Designing a nanobody against a SnoaL-like protein

The target is a SnoaL-like domain-containing protein from Gammaproteobacteria. Its binding site lies mostly on beta strands, with a few loop residues.

Target sequence: MLSTLTHFHGAIGWKRRLLVLLAVVMAASSPLQADPAGNQAMAIQSGLDGEAARTAIAFQQALRDGNAETARRLLADDVYIYEGKGVERSADEYAHHHMPGDMAFLKSLSFTPLEHRVREAGDMAYSVAKTRLQGQYKGKDIDLISVETLVLARTGNGWKIVHIHWSHG

Starting nanobody, 116 residues: QVQLQESGGGLVQPGGSLRLSCAASGDVSNIFFMGWYRQSPGKQRELVATILSFGKTIHVYSVKGRFTISRENAKNAWYLQMNSLKPEDTGVYYCHAMLFSFGESWGQGTQVTVSS

Predicted starting complex, target first:
């Protein structure tokens, strides 16, 4: 009754969370969501010209580039990061335990933006993004859609990410 | 649309307390997160506190430890408990909703006056 591949490979820890995501993505990468928006080659974009949007984009790029210093700097110290059944409740927790696995996973993949919208109002903002990830990781073919929600706040030292939710399918 | 109605403002002496309420109606399922802003005389409207859907709160430094934002989901209501009030807390307080539809909604504001 459990997802067969992901449960066997999903020991507790950051690598298991990454492996669970890969197995879930492979099982959930059914052709049923054949992403017609991605097939149109036109990304849905709005609100990308403000400083909150530049912060969101810089964070995404830092993860893809393996730039841990920049990625850490753009997170609020007490950021909450939710993915699957896991949560980190600080930037240091993410940076030391989860981020290296994310960066290793992303390193050899290509990224096709499907949607990126940012709404900024006063000192708060949020960003939603869908990205198609393709390539190979640890000998497995990857073809998944990553969905990201960020909440950002400006409270003195520029914009910082205060909340992340990631999902894949 | 989302409609927001503030209440609970008033005149209070320094060191006193007030509890502001914000009741939401209409398309309340479209609310992503809520916050309180204030506009002091002669200043721009500024964030005071916000509460995210999973319960994380953000309070600006000048009110941290004195103000507490909270939510009561059963009533579609949000609150700002304001303790140890100071004259510089004087202003019009606004409830603000950030919406999943990439819009926003503001209440009409409630006056808070802190004076001896």
């Amino acid at each position: 009754m459990l997802s067969t591949l992901t449960h066997f490979h999903g020991a507790i820890g950051w690598k298991r969370r990454l492996l669970v995501l890969l197995a879930v993505v492979m099982a959930a990468s059914s052709p049923l969501q054949a992403d017609p928006a991605g097939n149109q080659a036109m990304a849905i974009q709005s609100g990308l010209d403000g400083e909150a949007a530049r912060t969101a984009i810089a964070f995404q790029q830092a993860l893809r580039d393996g730039n841990a210093e920049t990625a850490r700097r753009l997170l609020a110290d007490d950021v909450y990061i939710y993915e699957g059944k896991g949560v980190e409740r600080s930037a240091d927790e993410y940076a030391h335990h989860h981020m290296p696995g994310d960066m290793a996973f992303l390193k050899s993949l290509s990224f096709t933006p499907l949607e990126h919208r940012v709404r900024e109002a006063g000192d708060m903002a949020y960003s939603v993004a869908k990205t198609r990830l393709q390539g190979q990781y640890k000998g497995k073919d990857i073809d998944l859609i990553s969905v990201e929600t960020l909440v950002l706040a400006r409270t003195g030292n520029g914009w910082k990410i205060v909340h992340i939710h990631w999902s894949h399918g | 649309q989302v409609q927001l109605q503030e209440s609970g403002g008033g005149l209070v002496q320094p060191g006193g307390s007030l509890r502001l309420s914000c009741a939401a109606s209409g398309d309340v399922s479209n609310i992503f997160f809520m916050g309180w802003y204030r506009q002091s005389p002669g200043k721009q409207r500024e964030l005071v506190a916000t509460i995210l859907s999973f319960g994380k709160t953000i309070h600006v430094y000048s009110v941290k430890g004195r103000f507490t934002i909270s939510r009561e989901n059963a009533k579609n209501a949000w609150y700002l408990q304001m303790n140890s009030l100071k004259p510089e807390d004087t202003g019009v307080y606004y409830c603000h909703a950030m919406l999943f539809s990439f819009g926003e909604s503001w209440g009409q504001g409630t006056q808070v006056t802190v004076s001896s």

Nothing here has been made or tested, so all structures and binding effects are computed predictions. Numbering runs sequentially along each chain, not by an antibody scheme.

The target offers nonpolar and aromatic side chains, including Y80, Y82, M124, Y126, V151 and V162, alongside the charged D78 and R119. The binder approaches with its three CDR loops and some framework. Each mutant is built from the current lead, initially the starting nanobody, and compared with it.

Q: Is I58A with H96Y predicted to weaken or strengthen association with the target?

A: It weakens it greatly. Binder I58, in CDR2, rests against target M124 and V162, while H96, in CDR3, only grazes target A121. The mutant has no reliable pose. Alanine may leave a gap and tyrosine may crowd the interface, but their effects cannot be separated.

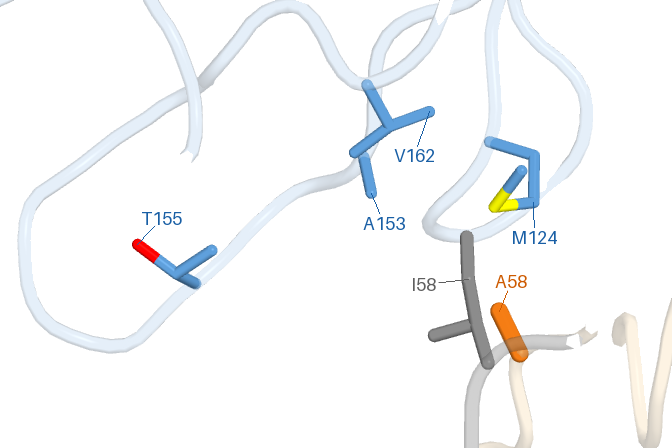
Binder I58A near target M124 and V162, with the old side chain gray, the new one orange and target residues blue, as in all close-ups. In every panel, a dashed line is a polar contact in that particular model; some don't hold up in repeat predictions, and the text doesn't count them.

Q: Is the F102Y, G103R mutant a stronger predicted binder than the current lead?

A: No, far weaker, and it cannot be placed with confidence. In CDR3, binder F102 lies against target R117, V118, R119, Y126 and V128. Tyrosine adds a hydroxyl that may fit poorly there, while arginine at 103 could be repelled by target R119, which the glycine just brushes.

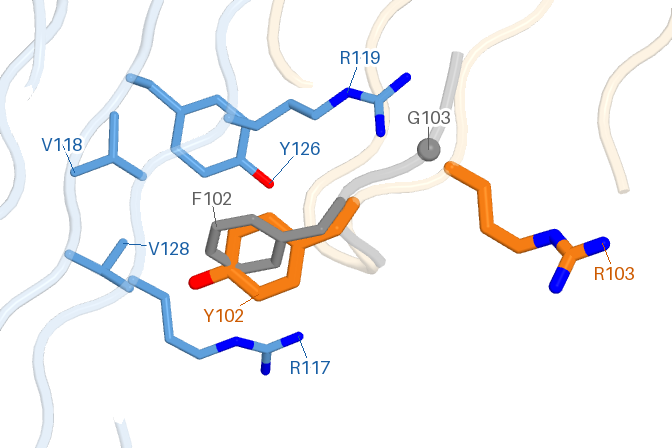
Binder F102Y and G103R, overlaid on the earlier pose, near target R117, R119 and Y126.

Q: If I introduce K56S and L99T, what happens to predicted binding?

A: It decreases sharply, leaving no dependable pose. Binder K56, in CDR2, forms a salt bridge and a hydrogen bond with target D78 and leans on Y80 and V162. Serine is probably too short to do this. Binder L99, in CDR3, bonds to target Y126 through its backbone, which threonine might disturb.

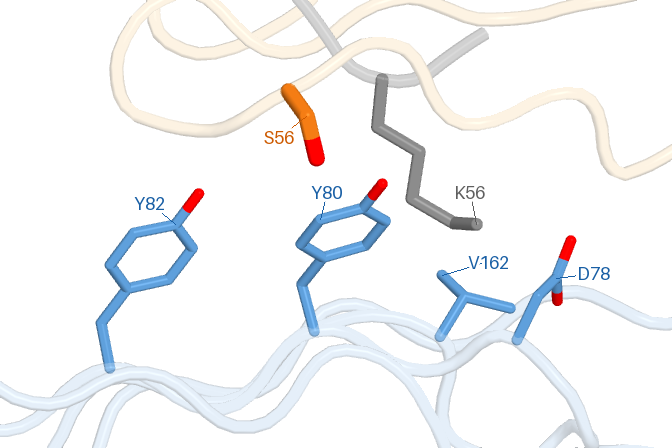
Binder K56S near target D78, Y80 and V162.

Q: In what direction, if any, would K56F with L99F move predicted binding?

A: Far downward, again without a trustworthy pose. Phenylalanine at binder 56 has bulk but no polar group for target D78, a plausible cost. The contribution of L99F is unknown here.

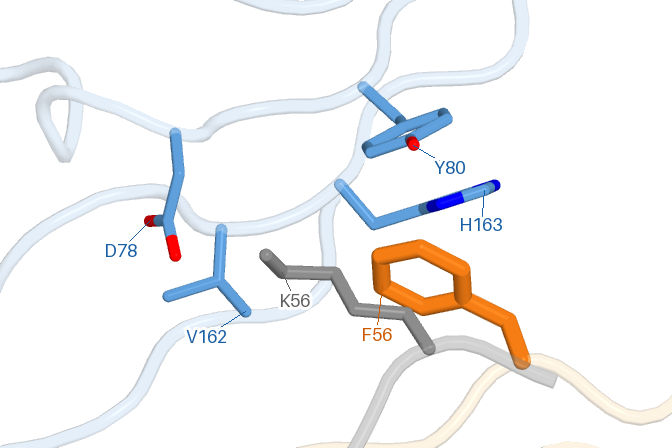
Binder K56F near target D78, Y80 and H163.

Q: Is the L52I, F102M mutant predicted to bind worse than the current lead?

A: Yes, worse. Binder I52, in CDR2, keeps leucine's contact with target V151 and adds H163. M102 retains the backbone hydrogen bonds to target R119 and Y126 but no longer reaches V128, and binder F100 loses its backbone bond to Y126. A flexible chain may support CDR3 less well than a ring.

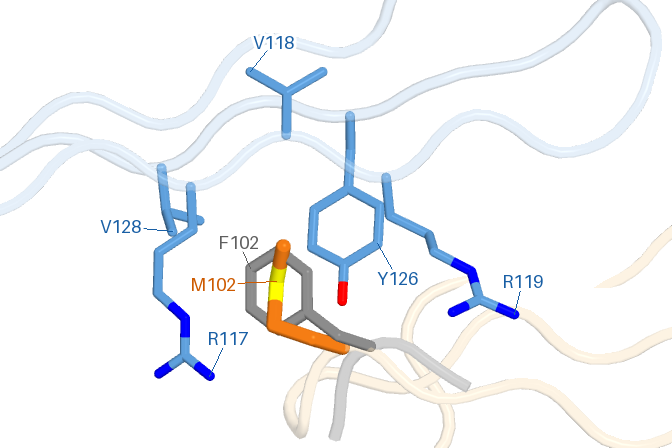
Binder F102M near target R119, Y126 and V128.

Q: Are F54N and K56H together expected to weaken or strengthen the association?

A: They strengthen it, and this mutant becomes the current lead. In CDR2, binder F54 lies against target Y82 and H163, whereas N54 hydrogen-bonds to Y82. H56 gives up the salt bridge and the V162 contact but still hydrogen-bonds to target D78 and rests on Y80. Binder L52 slips off target V151. This patch seems to suit compact hydrogen-bonding groups, though neither change is tested alone.

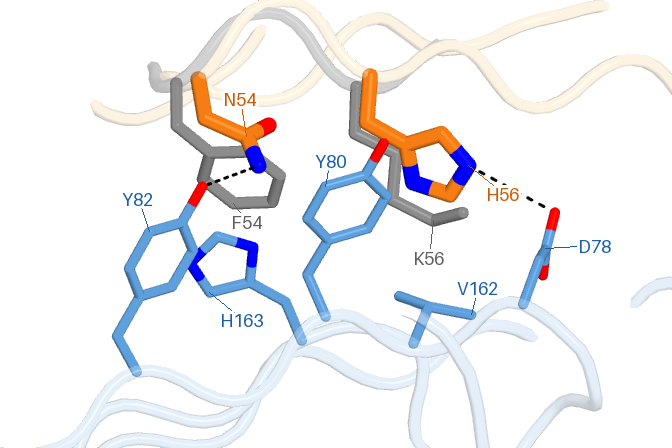
Binder K56H and F54N near target D78, Y80 and Y82.

Q: Is the F32V, L99F mutant a stronger predicted binder than the current lead?

A: Yes, stronger, and both changes carry forward. In CDR1, binder F32 touches target Y126, T149 and V151, but V32 keeps only Y126. F99 merely skims Y126, without leucine's backbone bond. Elsewhere, binder Y37, L52 and F100 gain packing on target A121, V151 and Y126 respectively, while other contacts lapse. The loops may settle better, but the contacts give no clear explanation.

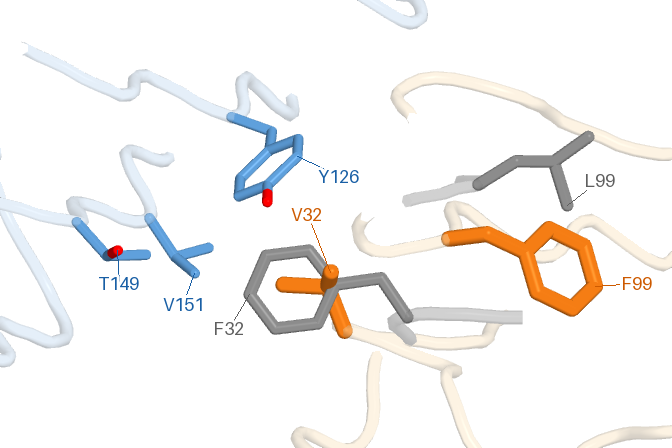
Binder F32V and L99F near target Y126, T149 and V151.

Q: Suppose I add L52F and F99W. What happens to predicted binding?

A: It decreases greatly. Binder F52 adds target V162 to leucine's V151 and H163 contacts, W99 still only skims Y126, and binder F100 stops packing against Y126. The contacts do not explain so large a drop, although the bigger side chains may strain the fit.

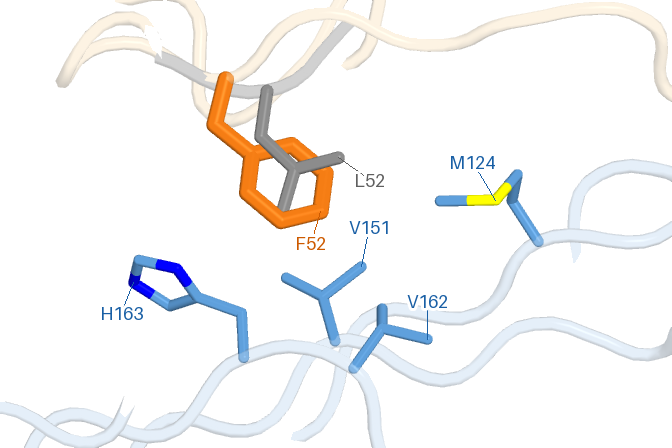
Binder L52F near target V151, V162 and H163.

Q: Which way, if any, would T50L with E104Q move predicted binding?

A: Steeply downward. Binder 50, in CDR2, touches target M124 as either residue. In CDR3, E104 forms a salt bridge with target R119, but neutral Q104 only rests against it. Binder F100 also loses its packing on Y126. The missing charge pair is a likely, though unisolated, cause.

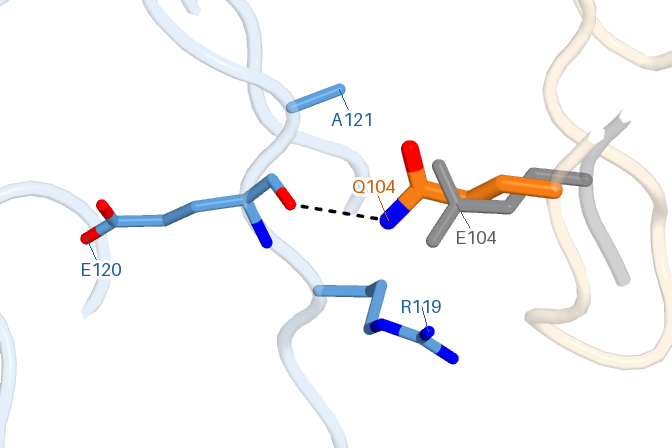
Binder E104Q near target R119, E120 and A121.

Q: Is the M34L, F100L mutant a worse predicted binder than the current lead?

A: No, it is better, and it becomes the current lead. Binder 34, in CDR1, makes no lasting target contact as either residue. L100 keeps the backbone bond to target Y126 but loses the ring's packing, and binder L52 leaves target V151. These losses do not explain the gain, which might come from how the loops are supported internally.

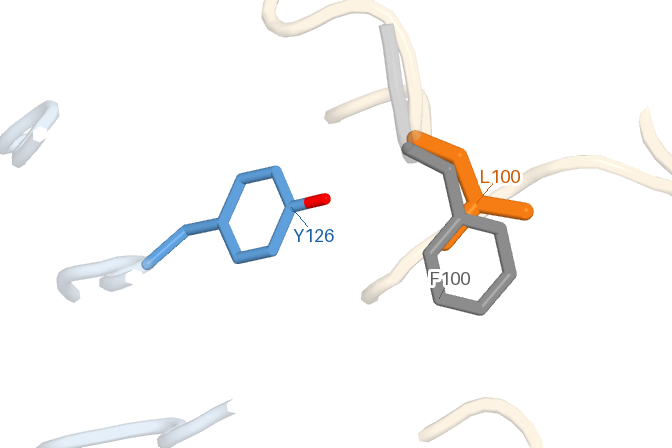
Binder F100L beside target Y126.

Q: Is I58L with F102L predicted to weaken or strengthen the association?

A: It weakens it greatly, and no convincing pose emerges. Binder I58 now rests on target V162, and leucine branches differently. Leucine at 102 is also smaller than phenylalanine and probably cannot span the surface from target R117 to V128.

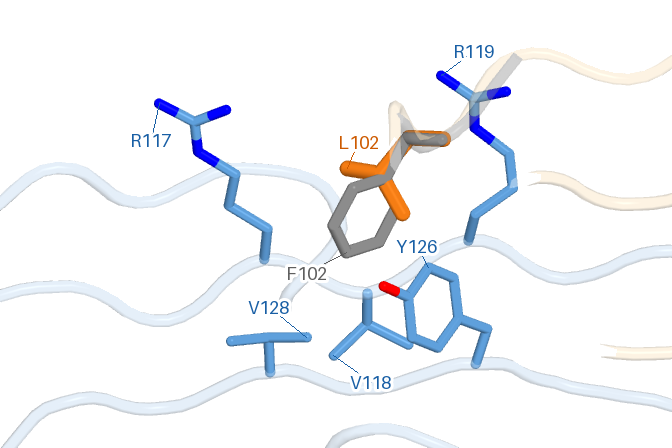
Binder F102L, overlaid on the earlier pose, near target R117, Y126 and V128.

Q: Is the V32L, F33L mutant expected to bind more strongly than the current lead?

A: No, far more weakly, and in a different pose. Binder 32 moves from target Y126 to V128 and V147, while 33 leaves M124, A125 and V151 for Y126. The shift suggests that the F33 ring helps position CDR1, though the larger residue at 32 could also contribute.

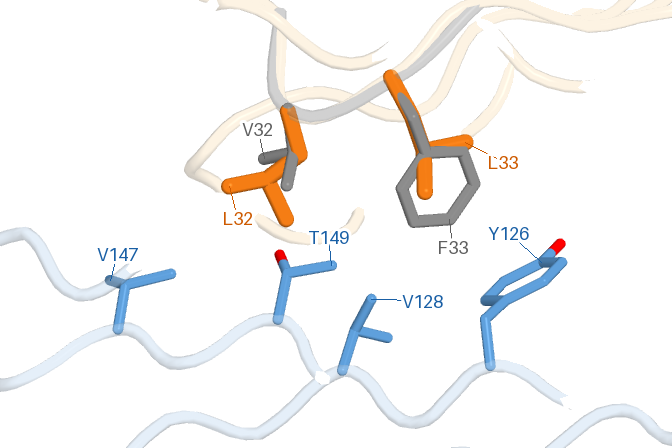
Binder F33L and V32L, with the old binder overlaid on the new pose, near target Y126, V128 and V147.

Q: With F33Y and L52Q introduced, what happens to predicted binding?

A: It decreases sharply, and the placement is uncertain. Binder F33 sits on the nonpolar target patch of M124, A125 and V151, and L52 lies against target H163. Both changes add polar groups, which may be costly to bury without partners.

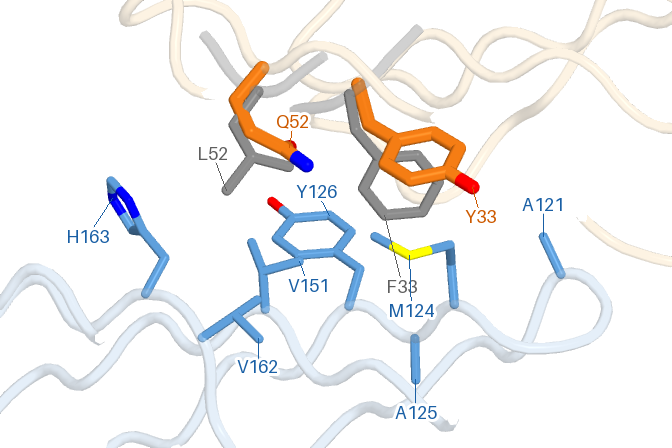
Binder F33Y and L52Q, overlaid on the earlier pose, near target M124, V151 and H163.

Q: In what direction, if any, would F33K with L100Y move predicted binding?

A: Far downward, with no reliable pose. Lysine at binder 33 would bring a charge onto that same greasy patch, which is probably unfavorable. Tyrosine at 100 also adds bulk beside the backbone bond to target Y126.

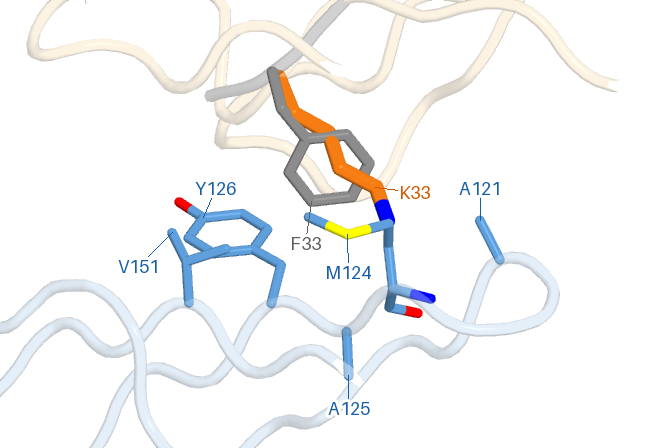
Binder F33K, overlaid on the earlier pose, near target M124, A125 and V151.

Q: Is the H96A, L100F mutant predicted to bind worse than the current lead?

A: Yes, far worse. Binder F100 regains packing on target Y126, and binder N54 and W106 gain packing on target Y82 and A121. A96 loses only histidine's faint contact with A121, so the contacts do not account for the drop. Since earlier leads tolerate F100, H96 may have a role in shaping CDR3.

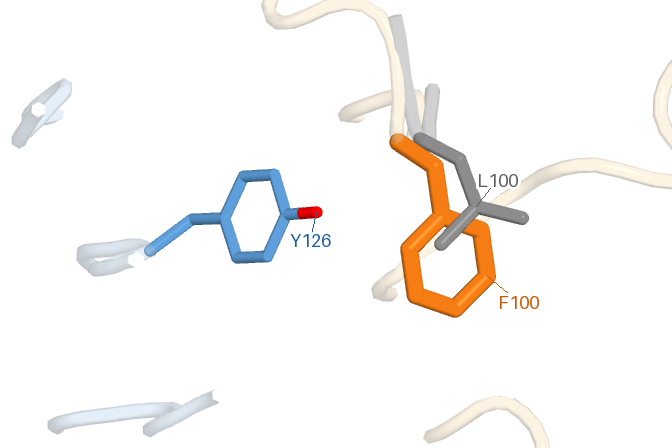
Binder L100F beside target Y126.

Q: Should H56G with M98L weaken or strengthen the modelled association?

A: It weakens it greatly, leaving the pose unresolved. Glycine removes the binder side chain that bonds to target D78 and rests on Y80. In CDR3, binder M98 lies against target R119 and Y126, where branched leucine may fit less well.

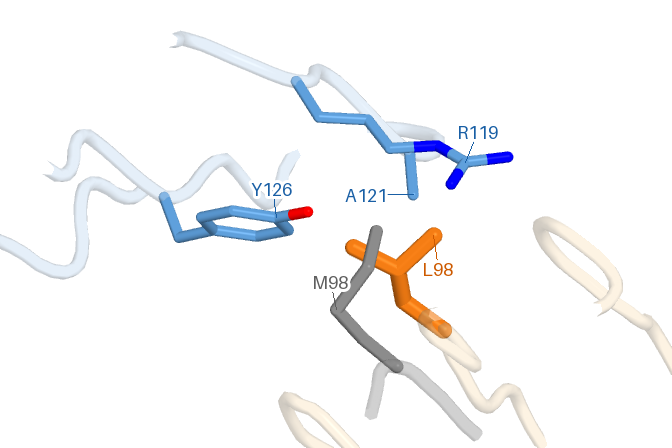
Binder M98L near target R119, A121 and Y126.

Q: Is the F33L, L100Q mutant a stronger predicted binder than the current lead?

A: No, far weaker, with no dependable pose. Leucine at binder 33 stays nonpolar but may cover too little of target M124, A125 and V151. Glutamine at 100, beside target Y126, could share the blame.

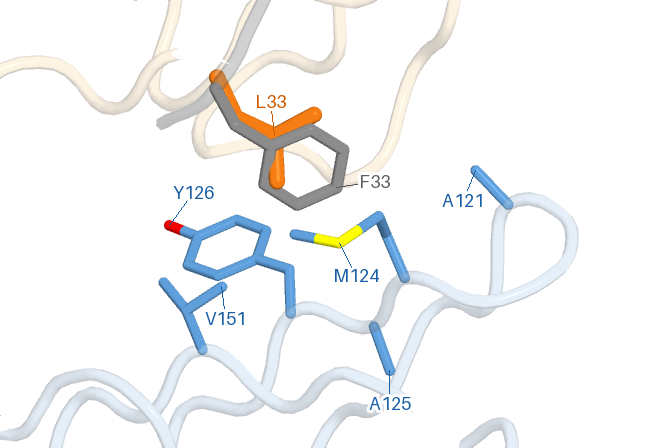
Binder F33L, overlaid on the earlier pose, near target M124, A125 and V151.

Q: If I introduce I58N and M98L, what happens to predicted binding?

A: It decreases greatly, and the binder cannot be placed reliably. Asparagine at binder 58 would face nonpolar target V162 with an amide. Both mutants containing M98L fare badly, but each carries another plausible cause.

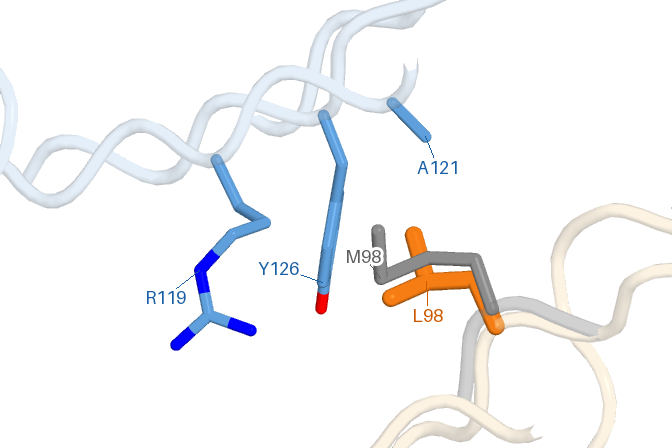
Binder M98L, overlaid on the earlier pose, near target R119, A121 and Y126.

The best design carries F32V, M34L, F54N, K56H, L99F and F100L. It is predicted to bind far better than the start, with a confidently modelled interface.

Final sequence: QVQLQESGGGLVQPGGSLRLSCAASGDVSNIVFLGWYRQSPGKQRELVATILSNGHTIHVYSVKGRFTISRENAKNAWYLQMNSLKPEDTGVYYCHAMFLSFGESWGQGTQVTVSS

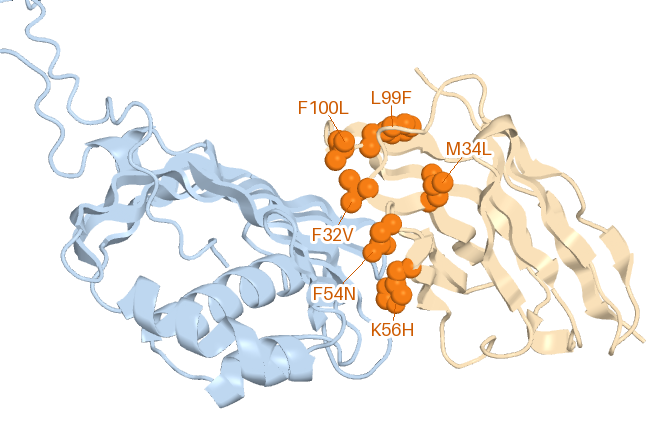
The final complex, with the target pale blue, the binder pale orange and side chains that differ from the start as orange spheres.

The predictions favor a largely nonpolar interface with a few polar partners. Binder F33 covers target M124, A125 and V151, and F102 spans R117 to R119, Y126 and V128. Every mutant replacing either phenylalanine fares worse. Binder I58 meets target V162 and M98 meets R119 and Y126, while framework Y37 and L47 rest on A121 and M124. The backbone of binder 100 bonds to target Y126.

For polar contacts, the predictions favor N54 toward target Y82, a hydrogen-bond donor such as H56 that reaches D78, and acidic E104 opposite R119. They argue against polar groups at binder 33 and 58, short or wholly nonpolar residues at 56, replacing H96, and adding bulk merely to gain contacts. Because all changes come in pairs, these preferences remain inferences.